The starting design was a 72-residue helical minibinder that laid its first two helices against a cytochrome c domain-containing protein from Thalassospira. All structures and binding verdicts here came from computation, not experiment.

Target: MSQHRSRMDIMKHCFALLGLCVLTSLATGSTALAQGQVDADPVAGISLPQTDVVRGKALFAARGCVVCHSVNNVGGNSGPSLDASNLDQSRNPFDFFARMWRGADQMLHLQSADLGYQIDFDGQDLADIYAFVQNAEAQEGFTEDDLTDRIREIIDNGPSVGRN

Starting binder: MDEYAAKALYQDSQQMLSAYQNGADAKAVKKGLKEVDKILKEVKGDKKYYKKIKSVRKQLKKLLKEIEKNQQ

The predicted pose of the binder on its target:
């Protein structure tokens, strides 16, 4: 839907067409209208993941993000809270990931010490986790019941050990 | 446990193995093995990923033996 090679062709043919038709205003309409923006055209060759906030919530708890990052006072506090109300208004996920990159030395160190592993994200994981982290409505349902026994034990006994 | 979480924990256990193969002492690998045992309890209801994570545990045990042999 992005390229309009036909735009050039259509402009020339539209002289013949538009003359009559009115523009067929239908011809292109709905989509352009519905979505907006063309341009929204994707950059050629790049695939952007669709998000799944339910998966992101599950990963946030099970992979141990919550061991260091609290949401609504659920979780540890060795890293900053990730309440959606506190996130950057830009809503740019790449800025969020850049912050993770800048803090990566400490995050990876704490992951190894407290989780026993470093979380092996792929792009879909990051998209889904970001979808949860930026979504205040989804976070309203995040409670202690989302934590497994393993994760809760680590929070209770591990993430604060270095601060005692 | 959700299949999403079980798959993700398998990926994380694979990362643990890879990181330890690049340089870890026996104490670190022993700690990682204890965490993998706890992960296996969580994912026990997902037969596919339970089996895959058990395979990672086996490789971690082999690595620990290799590290301990080289320290003698």
């Amino acid at each position: 839907m992005s390229q309009h090679r036909s735009r050039m062709d259509i402009m020339k043919h539209c002289f013949a067409l538009l003359g009559l038709c009115v523009l067929t205003s239908l011809a292109t309409g709905s989509t352009a209208l519905a979505q907006g923006q063309v341009d929204a055209d994707p950059v050629a060759g790049i695939s952007l993941p669709q998000t799944d906030v339910v998966r992101g919530k599950a990963l946030f708890a099970a992979r141990g993000c919550v061991v260091c990052h609290s949401v609504n006072n659920v979780g540890g506090n060795s890293g900053p809270s990730l309440d959606a109300s506190n996130l950057d208004q830009s809503r740019n996920p790449f800025d969020f990931f850049a912050r993770m990159w800048r803090g990566a030395d400490q995050m990876l160190h704490l992951q190894s010490a407290d989780l026993g592993y470093q979380i092996d994200f792929d792009g879909q994981d990051l998209a889904d986790i970001y979808a949860f982290v930026q979504n205040a409505e989804a976070q309203e349902g995040f409670t202690e019941d989302d934590l497994t026994d393993r994760i809760r034990e680590i929070i209770d006994n591990g993430p604060s050990v270095g601060r005692n | 446990m959700d299949e999403y979480a079980a798959k993700a924990l398998y990926q994380d256990s694979q990362q643990m193995l890879s990181a330890y193969q690049n340089g870890a002492d026996a104490k670190a690998v022993k700690k990682g093995l204890k965490e993998v045992d706890k992960i296996l309890k969580e994912v026990k209801g997902d037969k596919k990923y339970y089996k895959k994570i058990k395979s990672v545990r086996k490789q971690l045990k082999k690595l620990l033996k290799e590290i301990e042999k080289n320290q003698q």

On binder helix 1, Tyr4 rested against target Arg55 and Ala8 against Arg63, while Asp12 formed a salt bridge with Arg63. Binder Asp12, Gln15, Met16 and Tyr20 lined the target loop from Gly116 to Asp120. On helix 2, Lys31 hydrogen-bonded to the backbone of target Ala113, and Lys38, Ile39 and Glu42 gathered around target Arg150. Every mutation below was made in the binder, on the baseline, meaning the best design up to that point.

## Trial 1: A8E, Q11N, D12K

With A8E, Q11N and D12K, predicted affinity fell sharply. All three helix 1 positions had faced target Arg63, although Gln11 only grazed it. Lysine put a positive charge where the salt bridge to that arginine had been, a plausible source of repulsion. The variant had no reliable pose, however, and no single mutation could be blamed.

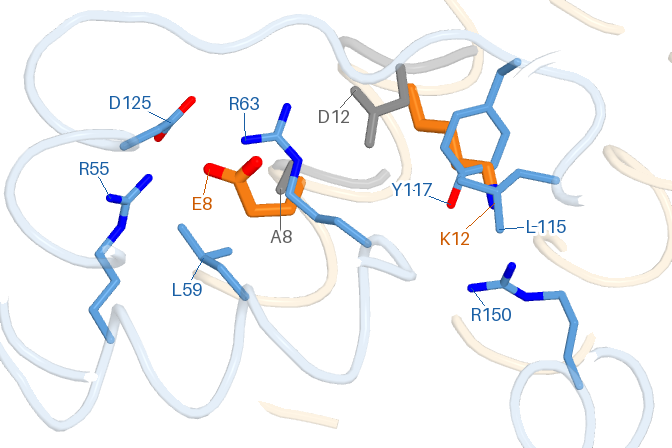
D12K and A8E overlaid on the earlier pose near target Arg63 and Tyr117, with old side chains gray, new ones orange and target residues blue. In every panel, a dashed line is a polar contact in that particular model; the text follows the consensus of the predictions, so the two can differ.

## Trial 2: A8Y

A8Y alone was far inferior by the score. The methyl group of Ala8 had sat directly against target Arg63, and with tyrosine there the binder could not be placed with confidence. The space was probably too tight for an aromatic ring.

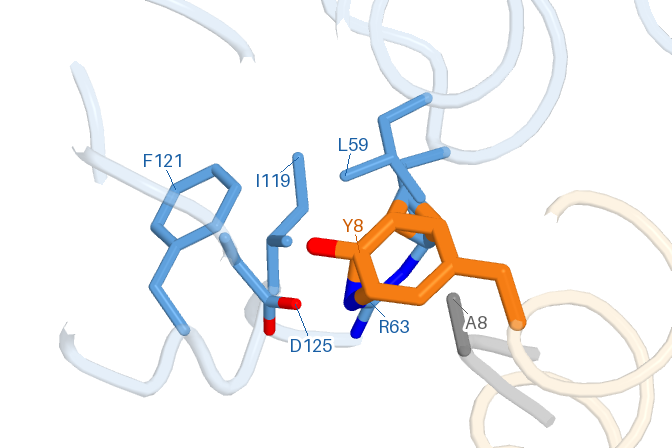
A8Y with target Leu59, Arg63 and Ile119.

## Trial 3: Y4D, A8W, L9Q

Together, Y4D, A8W and L9Q were predicted to impair binding severely, and no dependable pose emerged. Helix 1 gave up the ring that met target Arg55, took on bulk beside Arg63, and exchanged a leucine near Ala62 for a polar residue. Crowding at position 8 would fit the previous trial, but was not isolated here.

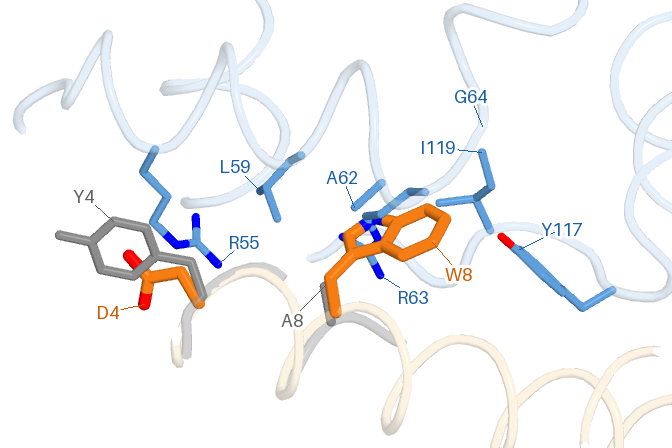
A8W and Y4D overlaid on the earlier pose beside target Arg55, Leu59 and Arg63.

## Trial 4: Q15E

Q15E made the design much less likely to bind, by the model. Gln15 had hydrogen-bonded to the backbone of target Gln118 and lain against Asp120. Glutamate has nearly the same shape but cannot donate a hydrogen bond, and its charge may have been repelled by Asp120. The new placement was too uncertain to confirm either explanation.

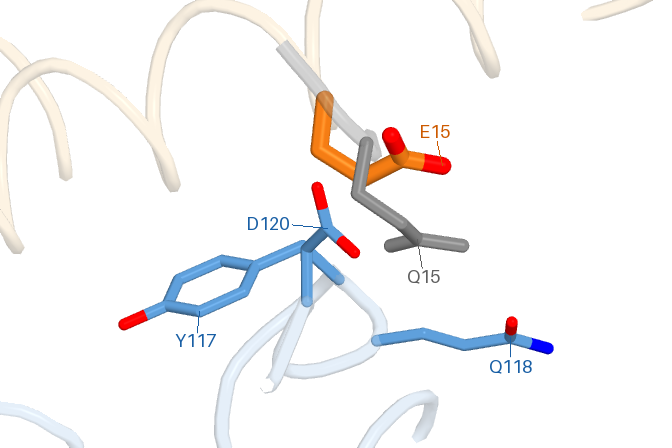
Q15E beside target Tyr117, Gln118 and Asp120.

## Trial 5: Y4W, A8S, G32A

The combination of Y4W, A8S and G32A was expected to reduce affinity greatly. It enlarged the ring at target Arg55 and added a hydroxyl next to Arg63, while Gly32 on helix 2 had made no consistent target contact. Without a trustworthy pose, the cost of these modest changes went unexplained.

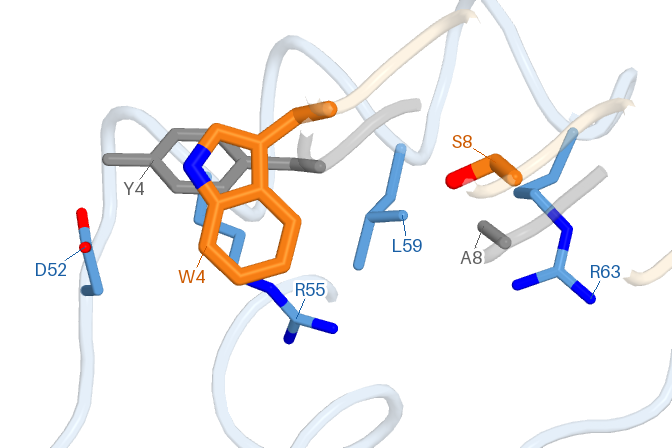
Y4W and A8S with target Asp52, Arg55, Leu59 and Arg63.

## Trial 6: D12S

Predicted affinity dropped steeply with D12S, and the pose became uncertain. Besides pairing with target Arg63, Asp12 had touched Tyr117 and Ile119 and hydrogen-bonded to the Asp120 backbone. Serine's short side chain, with only one polar group, probably could not link the arginine and the loop.

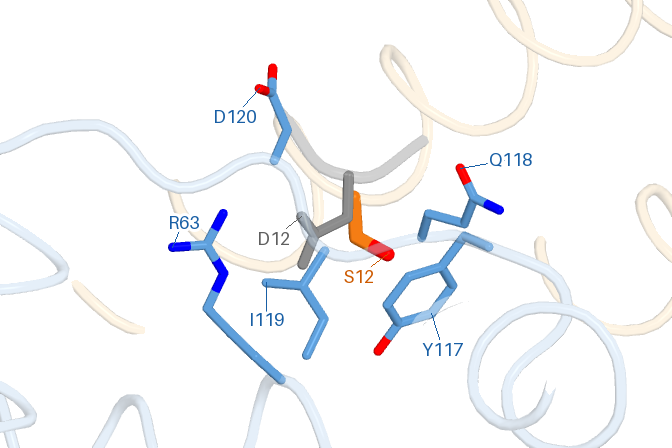
D12S overlaid on the earlier pose among target Arg63, Tyr117, Ile119 and Asp120.

## Trial 7: L9I

L9I was inferior by the score. Leu9 had only brushed target Ala62, Tyr117 and Arg150, so its contacts hardly explained why the variant lacked a convincing pose. Isoleucine branches closer to the backbone, which may have altered how helix 1 sat.

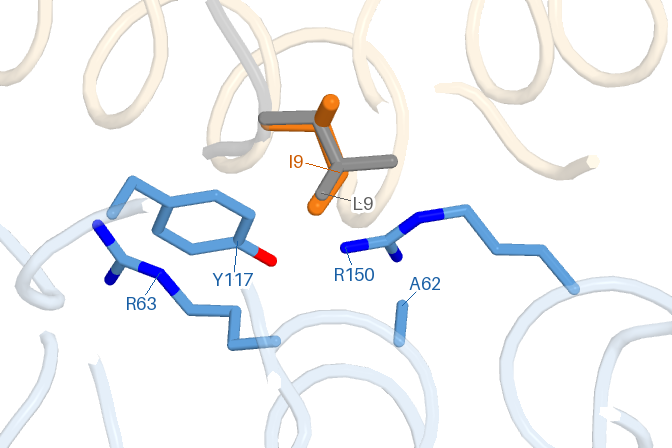
L9I near target Ala62, Tyr117 and Arg150.

## Trial 8: Q11E, Q15N, K38F

Q11E, Q15N and K38F left the binder far less likely to bind, by the model. Position 11 gained a negative charge near target Asp120, the amide reaching for the Gln118 backbone was shortened, and phenylalanine could not reproduce the salt bridge from binder Lys38 to target Glu153. No firm pose was available to separate these effects.

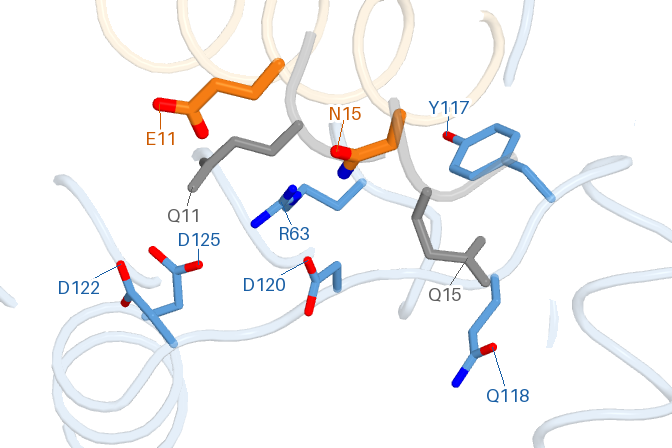
Q15N and Q11E with target Arg63, Gln118 and Asp120.

## Trial 9: A8I, L9I, E42R

A8I, L9I and E42R were predicted to impair binding heavily, with no settled placement. Glu42 had hydrogen-bonded to target Thr148 and paired with Arg150, so arginine there presumably turned attraction into repulsion. The variant also added bulk against target Arg63 and repeated L9I, which had already scored worse alone.

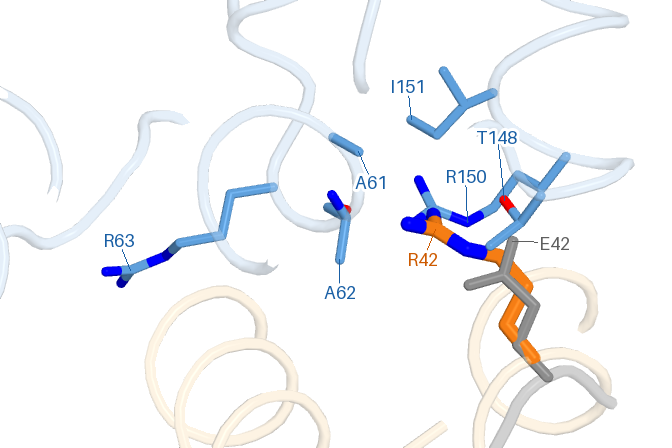
E42R overlaid on the earlier pose near target Thr148 and Arg150.

## Trial 10: I39F

With I39F, predicted affinity fell. Ile39 on helix 2 had leaned on target Arg150, whose long side chain offers some nonpolar surface. Aromatic rings can stack on arginine, but this one may have been too large for the spot, and the model gave no secure pose.

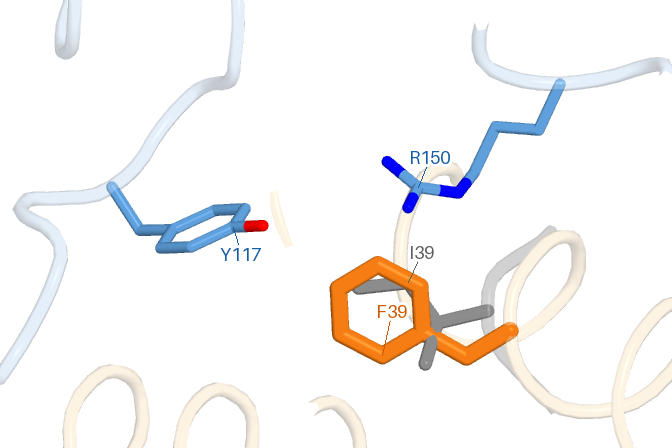
I39F beside target Tyr117 and Arg150.

## Trial 11: A5W

A5W was expected to reduce affinity by a wide margin. Ala5 had skimmed target Leu59 and Ala62, and the tryptophan variant had no credible pose. That light contact probably reflected a narrow gap between helices, with no pocket for an indole ring to fill.

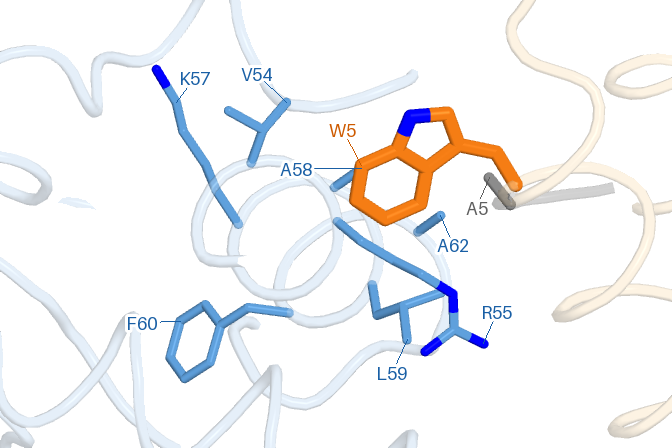
A5W overlaid on the earlier pose beside target Ala58, Leu59 and Ala62.

## Trial 12: D12E

By the score, D12E was greatly inferior, and its placement was unreliable. Glutamate retained the charge that had paired with target Arg63, so charge alone was not enough. The extra methylene likely pushed the carboxylate out of position between Arg63 and the Tyr117 loop.

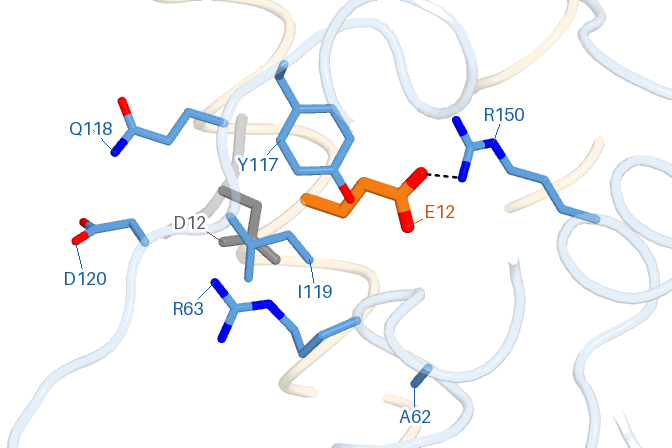
D12E among target Arg63, Tyr117, Ile119 and Asp120.

## Trial 13: L9A

L9A brought a large fall in predicted affinity and left the pose in doubt. Again, the faint contacts of Leu9 with target Ala62, Tyr117 and Arg150 offered little explanation. With both alanine and isoleucine scoring worse, leucine's particular shape may have supported the interface or the binder's own fold.

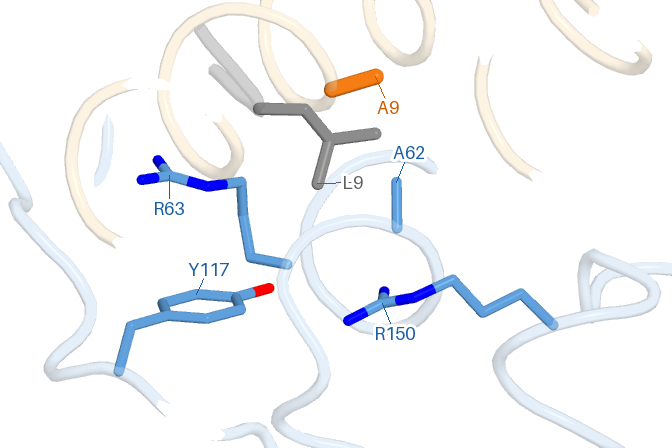
L9A near target Ala62, Tyr117 and Arg150.

## Trial 14: Q15N, Y20F, E35Y

Combining Q15N, Y20F and E35Y was predicted to impair binding badly. Besides shortening Gln15, it removed the Tyr20 hydroxyl that had bonded to the backbone of target Gly116. It also put a large ring at position 35, previously in slight contact with target Leu115 and Arg150. The pose was unresolved, as was each mutation's share of the loss.

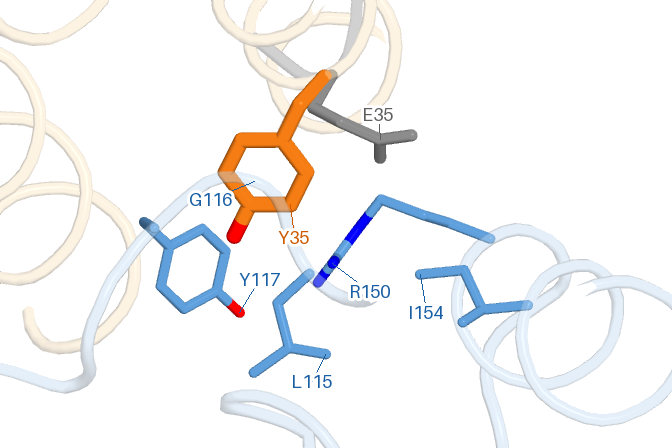
E35Y overlaid on the earlier pose near target Leu115, Gly116 and Arg150.

## Trial 15: Y4G, G32N, K38W

With Y4G, G32N and K38W, the design was much less likely to bind, by the model. Glycine removed the side chain facing target Arg55 and may have loosened helix 1, while tryptophan took away the charge paired with target Glu153. Position 32 had no regular partner to lose. No clear pose was found.

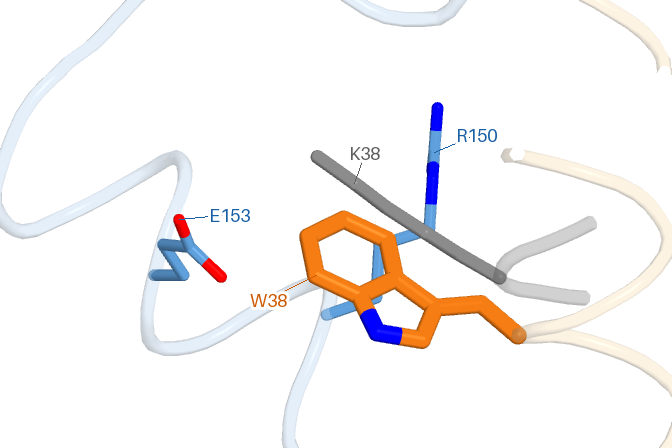
K38W beside target Arg150 and Glu153.

## Trial 16: A28Q, E35Q, E42D

A28Q, E35Q and E42D were predicted to improve binding, and all three entered the baseline. Where Glu35 had made only glancing contact, Gln35 lay against target Leu115 and hydrogen-bonded to Arg150. Asp42 kept the hydrogen bond to target Thr148 but traded the Arg150 salt bridge for a bond to that residue's backbone, coming close to the like-charged Asp149. Position 28 stayed clear of the target.

Elsewhere, binder Met1 picked up Thr148, and binder Asp12 lost its bond to the Asp120 backbone. The new hydrogen bonds may have outweighed the losses, but no mutation was tested alone.

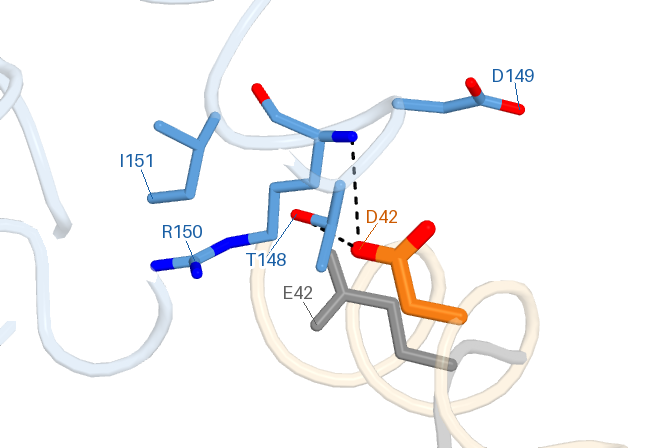
E42D with target Thr148, Asp149 and Arg150.

## Trial 17: Q11K

Q11K left predicted affinity essentially unchanged and was not kept. Gln11 had no stable contact in the new baseline, whereas Lys11 formed salt bridges with target Asp122 and Asp125. It also approached the positive Arg63, so attraction and repulsion may have cancelled.

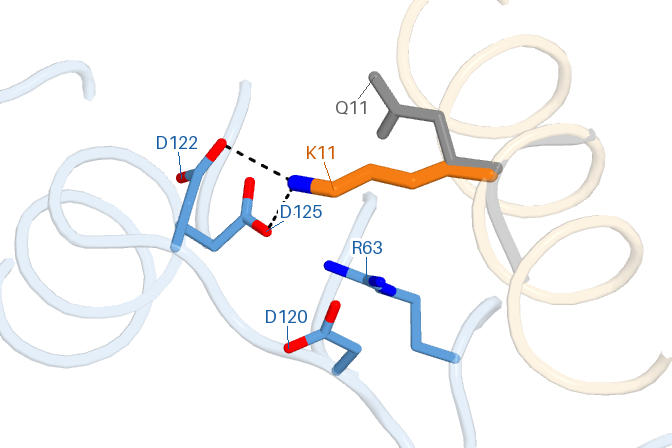
Q11K among target Arg63, Asp122 and Asp125.

## Trial 18: D12N

With D12N, predicted affinity rose sharply, and the mutation joined the baseline. Asp12 had formed a salt bridge with target Arg63 and rested on Tyr117. Asn12 kept the Tyr117 contact and hydrogen-bonded to Arg63, Tyr117 and the backbone of Ala62. Asparagine matches aspartate's length but can donate as well as accept hydrogen bonds. That combination could explain why it fared better than serine or glutamate, although those were tried on the earlier baseline.

Helix 1 also gained contacts from Tyr4, Ala8 and Leu9 to target Val54, Ala62 and Thr148, respectively. Binder Met1 lost Thr148, and Tyr20 lost its bond to target Gly116.

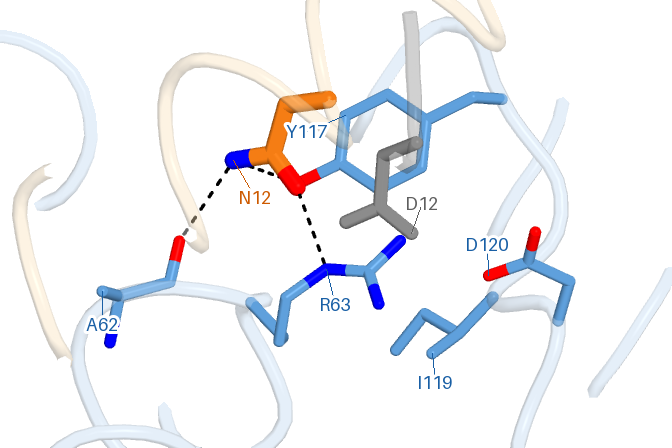
D12N with target Ala62, Arg63 and Tyr117.

## Trial 19: M1A, A5H, A8I

M1A, A5H and A8I were expected to reduce affinity drastically, and the baseline stood. Met1 had made only a marginal contact with target Thr148, Ala5 had been close to Ala58 and Ala62, and Ala8 had fitted against Ala62 and Arg63. Enlarging both binder alanines probably crowded that target helix, though the uncertain pose could not show this.

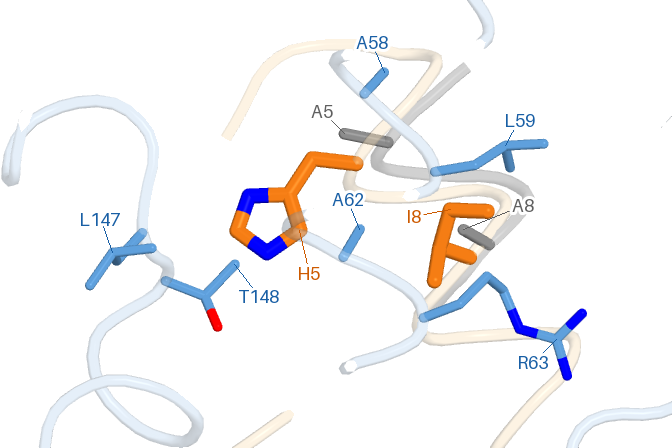
A8I and A5H overlaid on the earlier pose beside target Ala58, Ala62 and Arg63.

## The final design and the target's preferences

The best design came from trial 18. It carried D12N, A28Q, E35Q and E42D, had a confidently predicted interface, and was far superior to the start by the score.

Final binder: MDEYAAKALYQNSQQMLSAYQNGADAKQVKKGLKQVDKILKDVKGDKKYYKKIKSVRKQLKKLLKEIEKNQQ

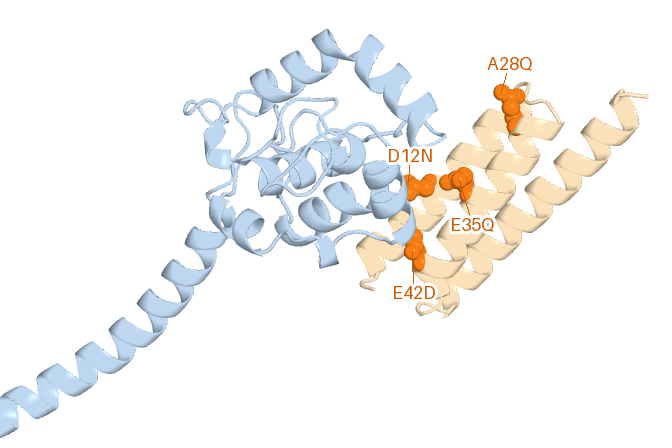
The whole final complex, with the target pale blue, the binder pale orange and the side chains that differ from the start as orange spheres.

On helix 1, the predictions favored neutral amides of the right length: Asn12 linking target Ala62, Arg63 and Tyr117, and Gln15 bonding to Arg63 and the backbones of Gln118 and Asp120. They also favored small residues at binder positions 5 and 8, and leucine at 9. Binder Tyr4 covered target Val54 and Arg55 and bonded to Asp52, while Met16 lay against Tyr117, though neither was changed alone.

On helix 2, the favored arrangement surrounded target Arg150 with an amide at 35, an aliphatic isoleucine at 39, a short acid at 42 and a lysine at 38 that also paired with target Glu153. Only position 39 was probed by itself.

The predictions argued against bulky rings at binder positions 5, 8 and 39, an acid at 15, and a shorter or longer side chain at 12. Extra salt bridges from position 11, beside target Arg63, brought no predicted gain.